# Side-chain replacements in a nanobody against a Microviridae nonstructural protein

Target, a nonstructural protein from Microviridae sp., or possibly one domain of it: MIFKIFSVYDQKAECYLPPFYLPNRNVAVRTFQDSVNNPSHAFNHHPGDYVLVELGEFDDNSASFDIYPALKSLGTAFEYITKEGQPHESQ

Starting binder, a 126-residue nanobody (VHH): DVQLVESGGGLVQAGGSLRVSCAASGRTSNIVFMGWFRQAPGKEREFVAAIFWSDGGTYYADSVKGRFTISRDSAKNTVYLQMNSLKPEDTAVYYCAALELSTDPSTGITPFQEYWGQGTQVTVSS

A model of the two together, with the target as the first chain:
Amino acid sequence: MIFKIFSVYDQKAECYLPPFYLPNRNVAVRTFQDSVNNPSHAFNHHPGDYVLVELGEFDDNSASFDIYPALKSLGTAFEYITKEGQPHESQ
Amino acid sequence: DVQLVESGGGLVQAGGSLRVSCAASGRTSNIVFMGWFRQAPGKEREFVAAIFWSDGGTYYADSVKGRFTISRDSAKNTVYLQMNSLKPEDTAVYYCAALELSTDPSTGITPFQEYWGQGTQVTVSS
């Protein structure tokens, strides 16, 4: 199976958190969104500091890593915060 | 830690139905999602389905859409996979998986921990 490899960049600490492996980007984005909206977790407390990134692929059949030449930013935790009563601003 | 126990596997005829379940125990308060993967003999493991704990949102592999339904009982930390219109190609070991949002005081921020069950055999005969 080909997994996608993700990490979270901590902009204040200037480091990447331990990577994690998920079946696809959609599951990873949803995982990050749910985690950001957990008030017990650091992603919720300082959401502007954390960036979801996609690093590459892992084939669990061959133990082969295919790391992208440039990582893909999928946005900050702030972009995934669900705020009750926040208007949907198009303006 | 989280421990996962699958049950409900067995032998079924093509066109039949089967329901497998997976119960999570231990430290379960931070589960993000639970789901199913499968591996047939001589084939690569594949994603089957996932359900998110926050709102019950579901994701399916294309090969099972419309035939399989993932559901949950959040009070029991249990996930179910209802498998309908079973085909011989669905024969596999079905693995339960859980993703936990982890906070480790020794490292500050440790984002996620994966847990896997032992697997349950599903065999679809022609």
């Amino acid at each position: 199976m080909i997994f996608k490899i993700f990490s979270v960049y901590d902009q204040k600490a200037e480091c990447y958190l331990p990577p994690f492996y998920l079946p696809n980007r959609n599951v990873a984005v949803r995982t990050f969104q749910d985690s950001v909206n957990n008030p017990s977790h650091a992603f919720n407390h300082h959401p502007g500091d954390y960036v979801l990134v996609e690093l590459g692929e892992f084939d669990d059949n061959s133990a082969s890593f295919d790391i992208y030449p440039a990582l893909k930013s999928l946005g900050t935790a702030f972009e995934y915060i669900t705020k009750e009563g926040q208007p949907h601003e198009s303006q | 830690d989280v421990q996962l126990v699958e049950s409900g596997g067995g032998l079924v005829q093509a066109g039949g139905s089967l329901r497998v379940s997976c119960a999570a125990s231990g430290r379960t308060s931070n589960i993000v999602f639970m789901g199913w993967f499968r591996q047939a003999p001589g084939k690569e493991r594949e994603f089957v389905a996932a359900i998110f704990w926050s709102d019950g949102g579901t994701y399916y592999a294309d090969s099972v859409k419309g035939r399989f339904t993932i559901s949950r009982d959040s009070a029991k930390n249990t996930v179910y996979l209802q498998m309908n219109s079973l085909k011989p190609e669905d024969t596999a070991v079905y693995y339960c998986a859980a993703l936990e949002l982890s906070t480790d005081p020794s490292t500050g921020i440790t984002p996620f921990q994966e847990y896997w069950g032992q697997g349950t055999q599903v065999t679809v005969s022609s």

Both chains are numbered sequentially, without an antibody numbering scheme. The site centers on a helical stretch of the target, from Asn26 to Ser35. The binder's CDR1 and CDR2 lie along this helix, CDR3 reaches target Leu17, Phe20 and His41, and the framework meets the target's N-terminus. All structures and outcomes described here are computed, and none has been measured.

## 1. Asn30His/Phe52Gln

Due to Asn30His/Phe52Gln, the predicted interaction is severely undermined, and the starting design is kept. The variant has no reliable pose. Beforehand, binder Asn30 only grazes target Asn38, whereas Phe52 in CDR2 rests on target Val27, Arg30 and Thr31. Exchanging that ring for a polar amide is the likelier cause, although the two replacements cannot be separated.

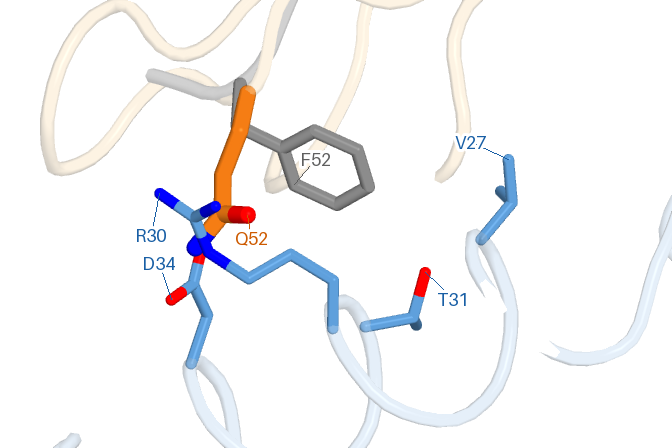
Phe52Gln overlaid on the earlier pose near Val27, Arg30, Thr31 and Asp34, with the old side chain gray, the new one orange and target residues blue. The close-ups each come from a single predicted structure, whose polar contacts are dashed; a bond that most other predictions lack is treated as absent in the text.

## 2. Ser54Ala/Asp55Gly

The expected effect of Ser54Ala/Asp55Gly on affinity is strongly detrimental. In the starting CDR2, Ser54 hydrogen-bonds to target Asp34 and Asp55 forms a salt bridge with target Arg30. Neither new residue has a polar side chain, and glycine may also loosen the loop. These explanations remain inferences, since the variant cannot be placed with confidence.

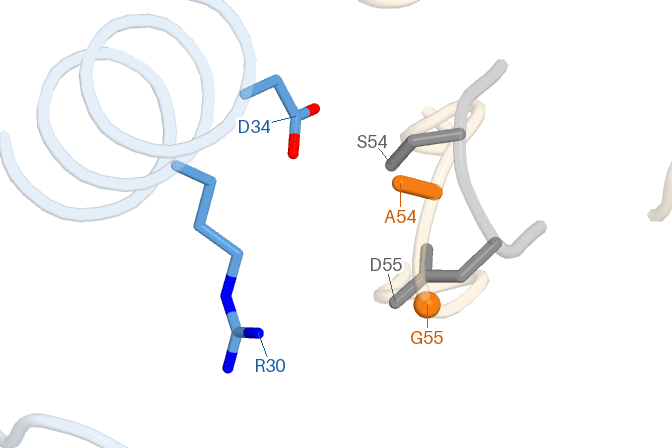
Ser54Ala/Asp55Gly beside target Arg30 and Asp34.

## 3. Asn30Ser/Asp55Ser

All told, the Asn30Ser/Asp55Ser variant is predicted to bind the target more weakly. Its pose is again uncertain. Binder position 30 has little contact to lose, so suspicion falls on position 55, where serine gives up the charge that pairs with target Arg30 and offers little surface in return.

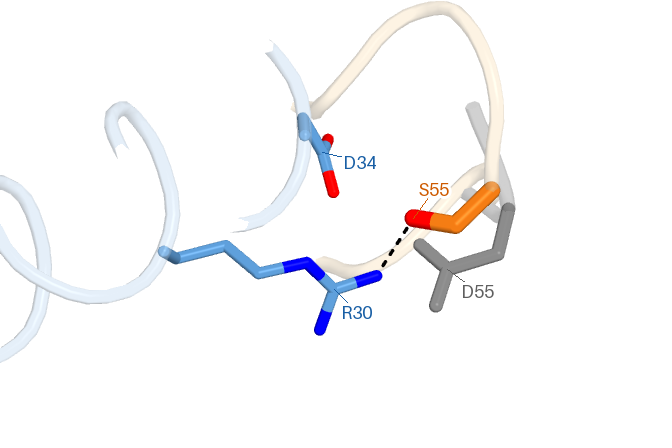
Asp55Ser beside target Arg30 and Asp34.

## 4. Pro111Met/Glu114Leu

In the model, Pro111Met/Glu114Leu likely favors complex formation, and this design becomes the running best. In CDR3, Pro111 lies against target Leu17 and Phe20, while its flexible successor settles on target Pro18. Binder position 114 merely brushes target Tyr21 both before and after losing its charge.

Elsewhere, binder Leu101 gains contact with target Phe43 and binder Ile109 with Pro18, although binder Phe52 leaves Val27. The loop may fit this nonpolar patch better, but neither replacement can be credited alone.

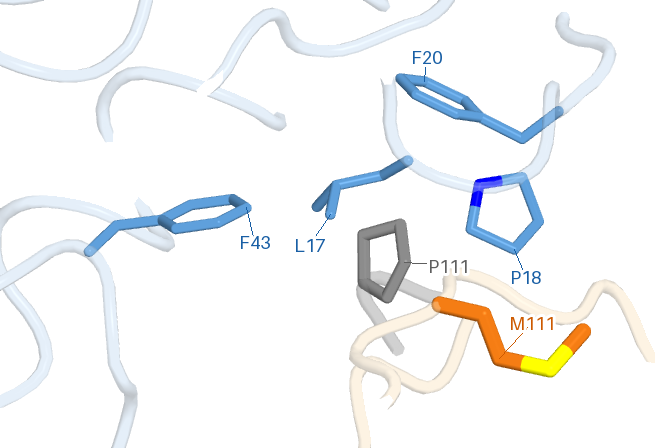
Pro111Met among target Leu17, Pro18, Phe20 and Phe43.

## 5. Phe52Gly/Leu101Asp

Following Phe52Gly/Leu101Asp, predicted affinity decreases sharply relative to the running best. No dependable pose emerges. Glycine removes the ring that covers target Arg30, Thr31 and Asp34, and aspartate puts a charge where the binder's leucine meets target His41 and Phe43. Either loss of nonpolar packing could account for the result.

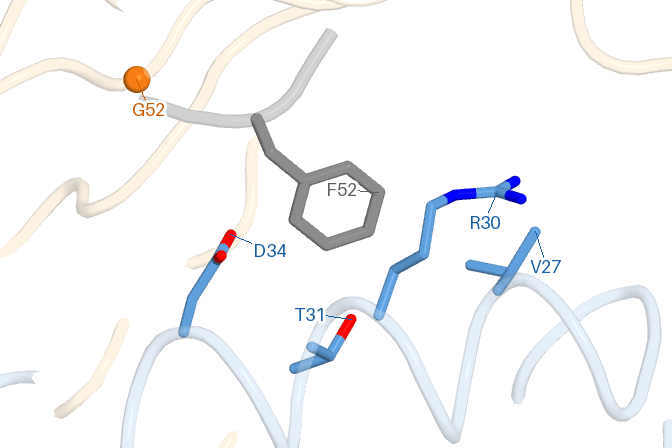
Phe52Gly near target Val27, Arg30, Thr31 and Asp34.

## 6. Phe52Tyr/Leu114Ser

With Phe52Tyr/Leu114Ser, the modelled interaction is essentially undisturbed, and the pair is not retained. Binder Tyr52 preserves the ring's packing and adds hydrogen bonds to target Thr31 and the backbone of Val27, while Ser114 makes no lasting contact. However, the binder loses the salt bridge from Asp55 to target Arg30, along with packing of its Tyr59 on Arg30 and its Leu99 on Leu22. Gains and losses appear to cancel.

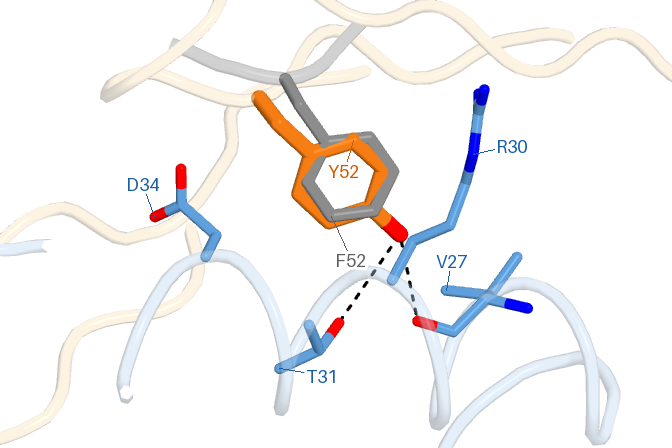
Phe52Tyr near target Val27, Arg30, Thr31 and Asp34.

## 7. Val32Thr/Met111Ser

No appreciable effect on affinity is expected from Val32Thr/Met111Ser, and the running best stands. In CDR1, Val32 touches target Thr31 and Asp34, whereas the similarly shaped threonine contacts target His41. Binder Ser111 still meets target Pro18, suggesting that this contact does not require a long nonpolar side chain.

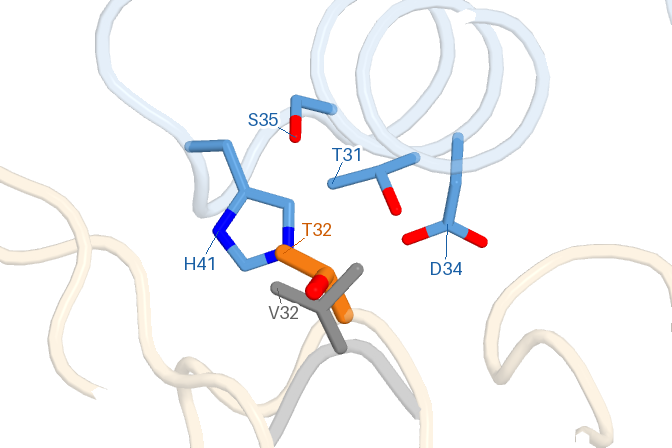
Val32Thr near target Thr31, Asp34, Ser35 and His41.

## 8. Asp55Trp/Thr110Glu

Overall, the Asp55Trp/Thr110Glu variant is predicted to bind more strongly, and both replacements are carried forward. Binder Asp55 pairs with target Arg30 but also sits close to the like charge of target Asp34. Tryptophan surrenders the salt bridge, removes the repulsion, packs against Asp34 and hydrogen-bonds to it through its own backbone. Binder Ser54 gains a similar backbone bond, and binder Tyr59 bonds to target Asn26.

In CDR3, Thr110 rests on target Leu17 and Phe43, which Glu110 only skims. The contacts therefore point toward position 55, without isolating it. The salt bridge seems dispensable when other interactions take its place.

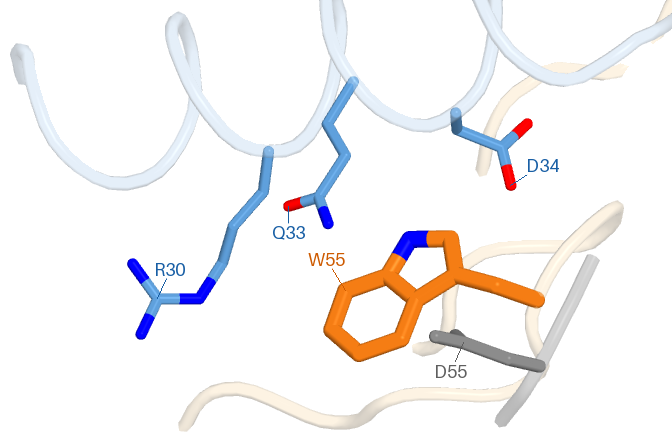
Asp55Trp beside target Arg30, Gln33 and Asp34.

## 9. Val32Ile/Ser54Ala

Val32Ile/Ser54Ala likely disfavors formation of the modelled complex. Binder Ile32 keeps contact with target Thr31 but not Asp34, and Ala54 scarcely reaches Asp34. The backbone hydrogen bonds from binder positions 54 and 55 to that aspartate disappear, as does the packing of binder Phe52 against it. Because alanine has the same backbone groups as serine, these losses suggest a shift of CDR2, which either replacement might cause.

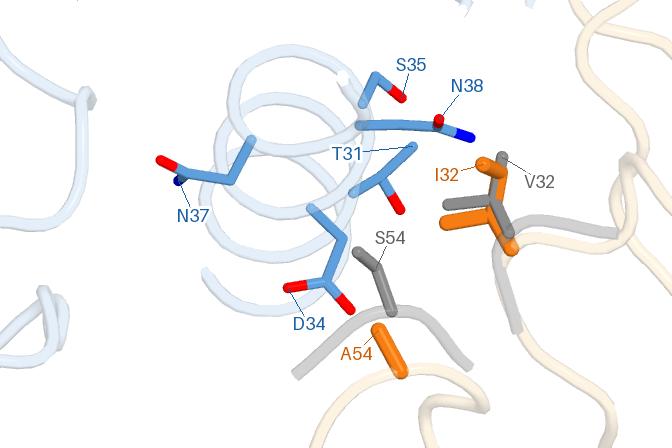
Val32Ile/Ser54Ala near target Thr31, Asp34, Ser35, Asn37 and Asn38.

## 10. Val32Tyr/Phe33Lys

Measured against the running best, computed affinity falls steeply after Val32Tyr/Phe33Lys. The variant's position on the target is unresolved. Tyrosine may be too bulky for the space that binder Val32 occupies against the helix, while lysine brings a charge to where binder Phe33 covers the nonpolar target residues Leu22 and Val27.

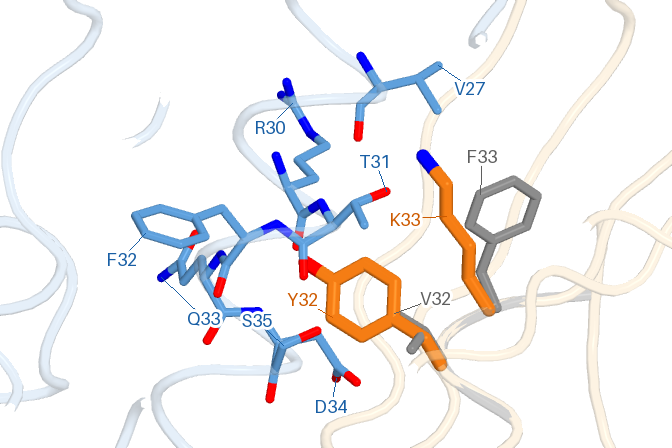
Val32Tyr/Phe33Lys overlaid on the earlier pose, along target Val27 and Arg30 to Ser35.

## 11. Ser54Lys/Tyr59Asn

Owing to Ser54Lys/Tyr59Asn, the predicted interaction is weakened. Binder Tyr59 spans target Asn26, Val27 and Arg30 and hydrogen-bonds to Asn26, but the shorter asparagine retains only Val27. Although lysine might seem a natural partner for target Asp34, Lys54 bonds instead to the backbone of target Asn37. Binder positions 54 and 55 both lose their backbone bonds to Asp34, and a new contact between binder Trp55 and target His88 apparently does not compensate.

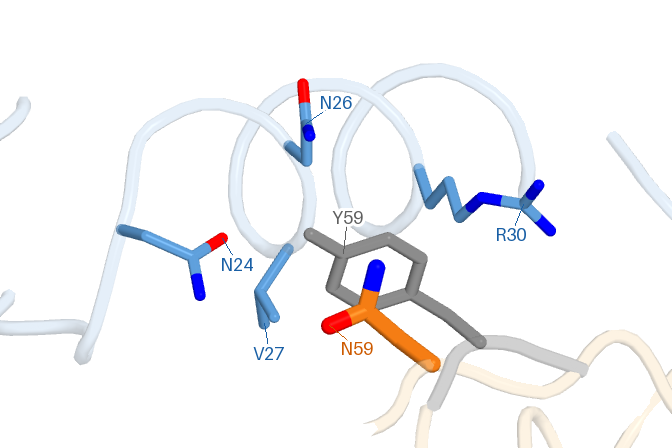
Tyr59Asn near target Asn24, Asn26, Val27 and Arg30.

## 12. Trp55Glu/Phe112Arg

The predicted effect of Trp55Glu/Phe112Arg on affinity is highly unfavorable. No credible pose is obtained. Glutamate returns a negative charge to the neighborhood of target Asp34, without the broad face of tryptophan. In CDR3, arginine replaces a ring lodged among target Phe20, Thr31 and Phe43, a largely nonpolar setting that probably accommodates charge poorly.

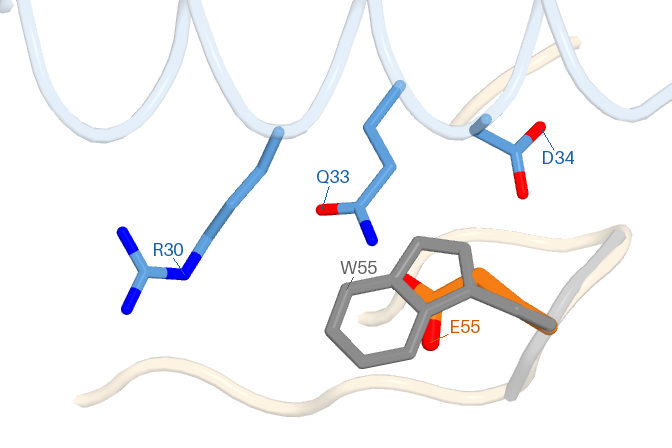
Trp55Glu overlaid on the earlier pose, beside target Arg30, Gln33 and Asp34.

## 13. Tyr59Lys/Glu110Asn

On balance, the Tyr59Lys/Glu110Asn variant is expected to bind far more weakly. Its pose is too uncertain to interpret. Binder Glu110 has only glancing contacts, so losing Tyr59 is the more plausible cause: lysine lacks the ring that lies along the helix and may be repelled by target Arg30. Both designs that remove this tyrosine fare worse.

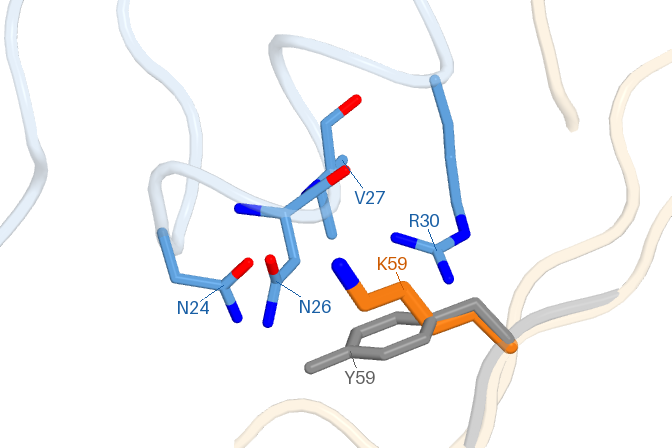
Tyr59Lys overlaid on the earlier pose, near target Asn24, Asn26, Val27 and Arg30.

## 14. Phe52Val/Phe112Arg

Phe52Val/Phe112Arg is predicted to disfavor complex formation strongly. Again there is no trustworthy pose. Valine is nonpolar but probably too short to cover target Arg30, Thr31 and Asp34, and arginine once more displaces the ring beside target Phe20 and Phe43. Both designs containing binder Arg112 do very poorly, although each carries a second suspect replacement.

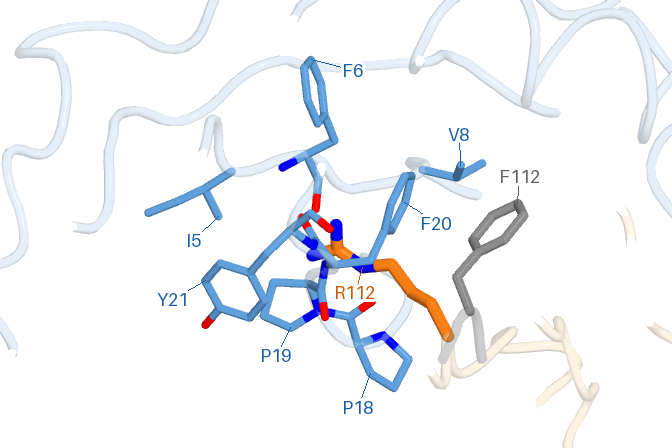
Phe112Arg overlaid on the earlier pose, near target Val8, Pro18, Phe20 and Tyr21.

## 15. Phe52Tyr/Leu114Gly

With the running best as reference, predicted affinity decreases greatly following Phe52Tyr/Leu114Gly. The variant lacks a convincing pose, and earlier contacts do not explain why: binder Tyr52 is tolerated in design 6, and Leu114 hardly meets the target. Glycine may make CDR3 too flexible, or tyrosine may be less compatible with the binder now that it carries Trp55 and Glu110.

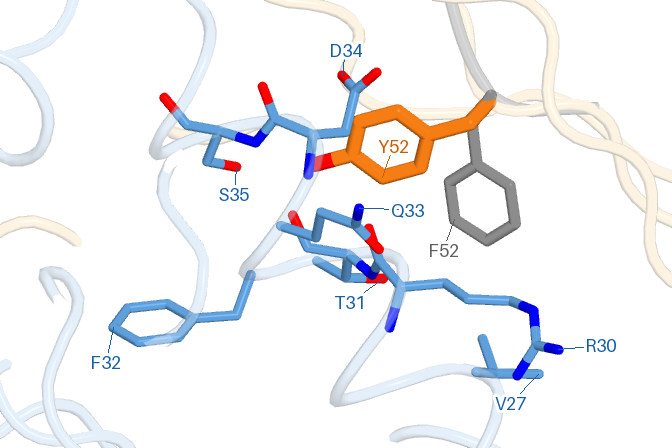
Phe52Tyr overlaid on the earlier pose, along target Val27 and Arg30 to Ser35.

## 16. Leu101Phe/Phe112Tyr

Through Leu101Phe/Phe112Tyr, the modelled interaction is reinforced, and the design becomes the running best. Binder Phe101 keeps the leucine's contacts with target His41 and Phe43 and extends to Leu17. Binder Tyr112 preserves packing on target Phe20, Thr31 and Phe43 and gains a hydrogen bond to Ser35. Each adds an interaction while keeping the old ones, so both may contribute.

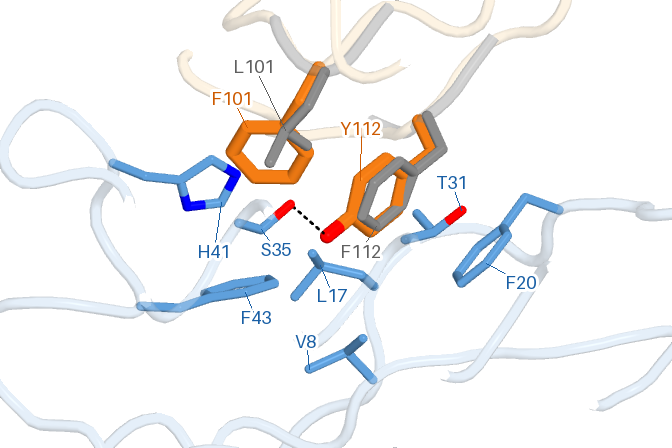
Leu101Phe/Phe112Tyr among target Leu17, Phe20, Thr31, Ser35, His41 and Phe43.

## The resulting binder and the preferences of the target

Design 16 is the best overall and carries Asp55Trp/Leu101Phe/Thr110Glu/Pro111Met/Phe112Tyr/Glu114Leu. It is predicted to bind far more strongly than the starting design, with moderate confidence in the modelled interface.

Final sequence: DVQLVESGGGLVQAGGSLRVSCAASGRTSNIVFMGWFRQAPGKEREFVAAIFWSWGGTYYADSVKGRFTISRDSAKNTVYLQMNSLKPEDTAVYYCAALEFSTDPSTGIEMYQLYWGQGTQVTVSS

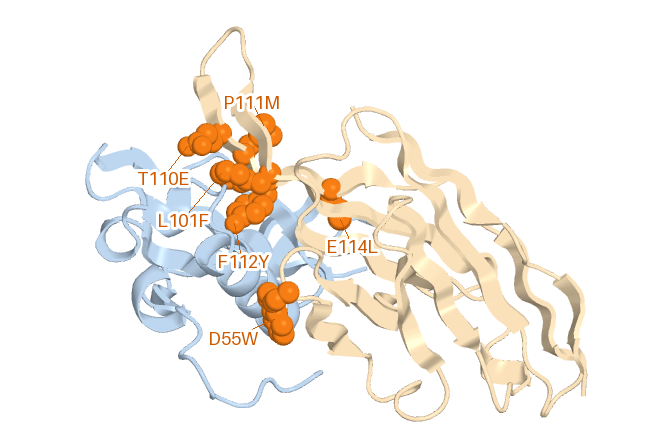
The final complex, with the target pale blue, the binder pale orange and side chains that differ from the start as orange spheres.

Along the target's helix, the predictions favor aromatic side chains: binder Phe33 over Leu22 and Val27, Phe52 over Arg30 and Thr31, and Tyr59 against Asn26. At target Asp34, they favor packing and backbone hydrogen bonds, as made with serine at binder position 54 and tryptophan at 55, next to a compact residue at 32. The patch formed by target Leu17, Phe20 and Phe43 likewise suits rings, with phenylalanine at binder position 101 and tyrosine at 112, whose hydroxyl can reach target Ser35. Binder position 111 appears more permissive.

Because every replacement is tested in a pair, these assignments are inferences. With that reservation, the predictions argue against charged residues at binder positions 33, 59, 101 and 112, against giving up the ring at 52, and against glycine in CDR2 or at position 114.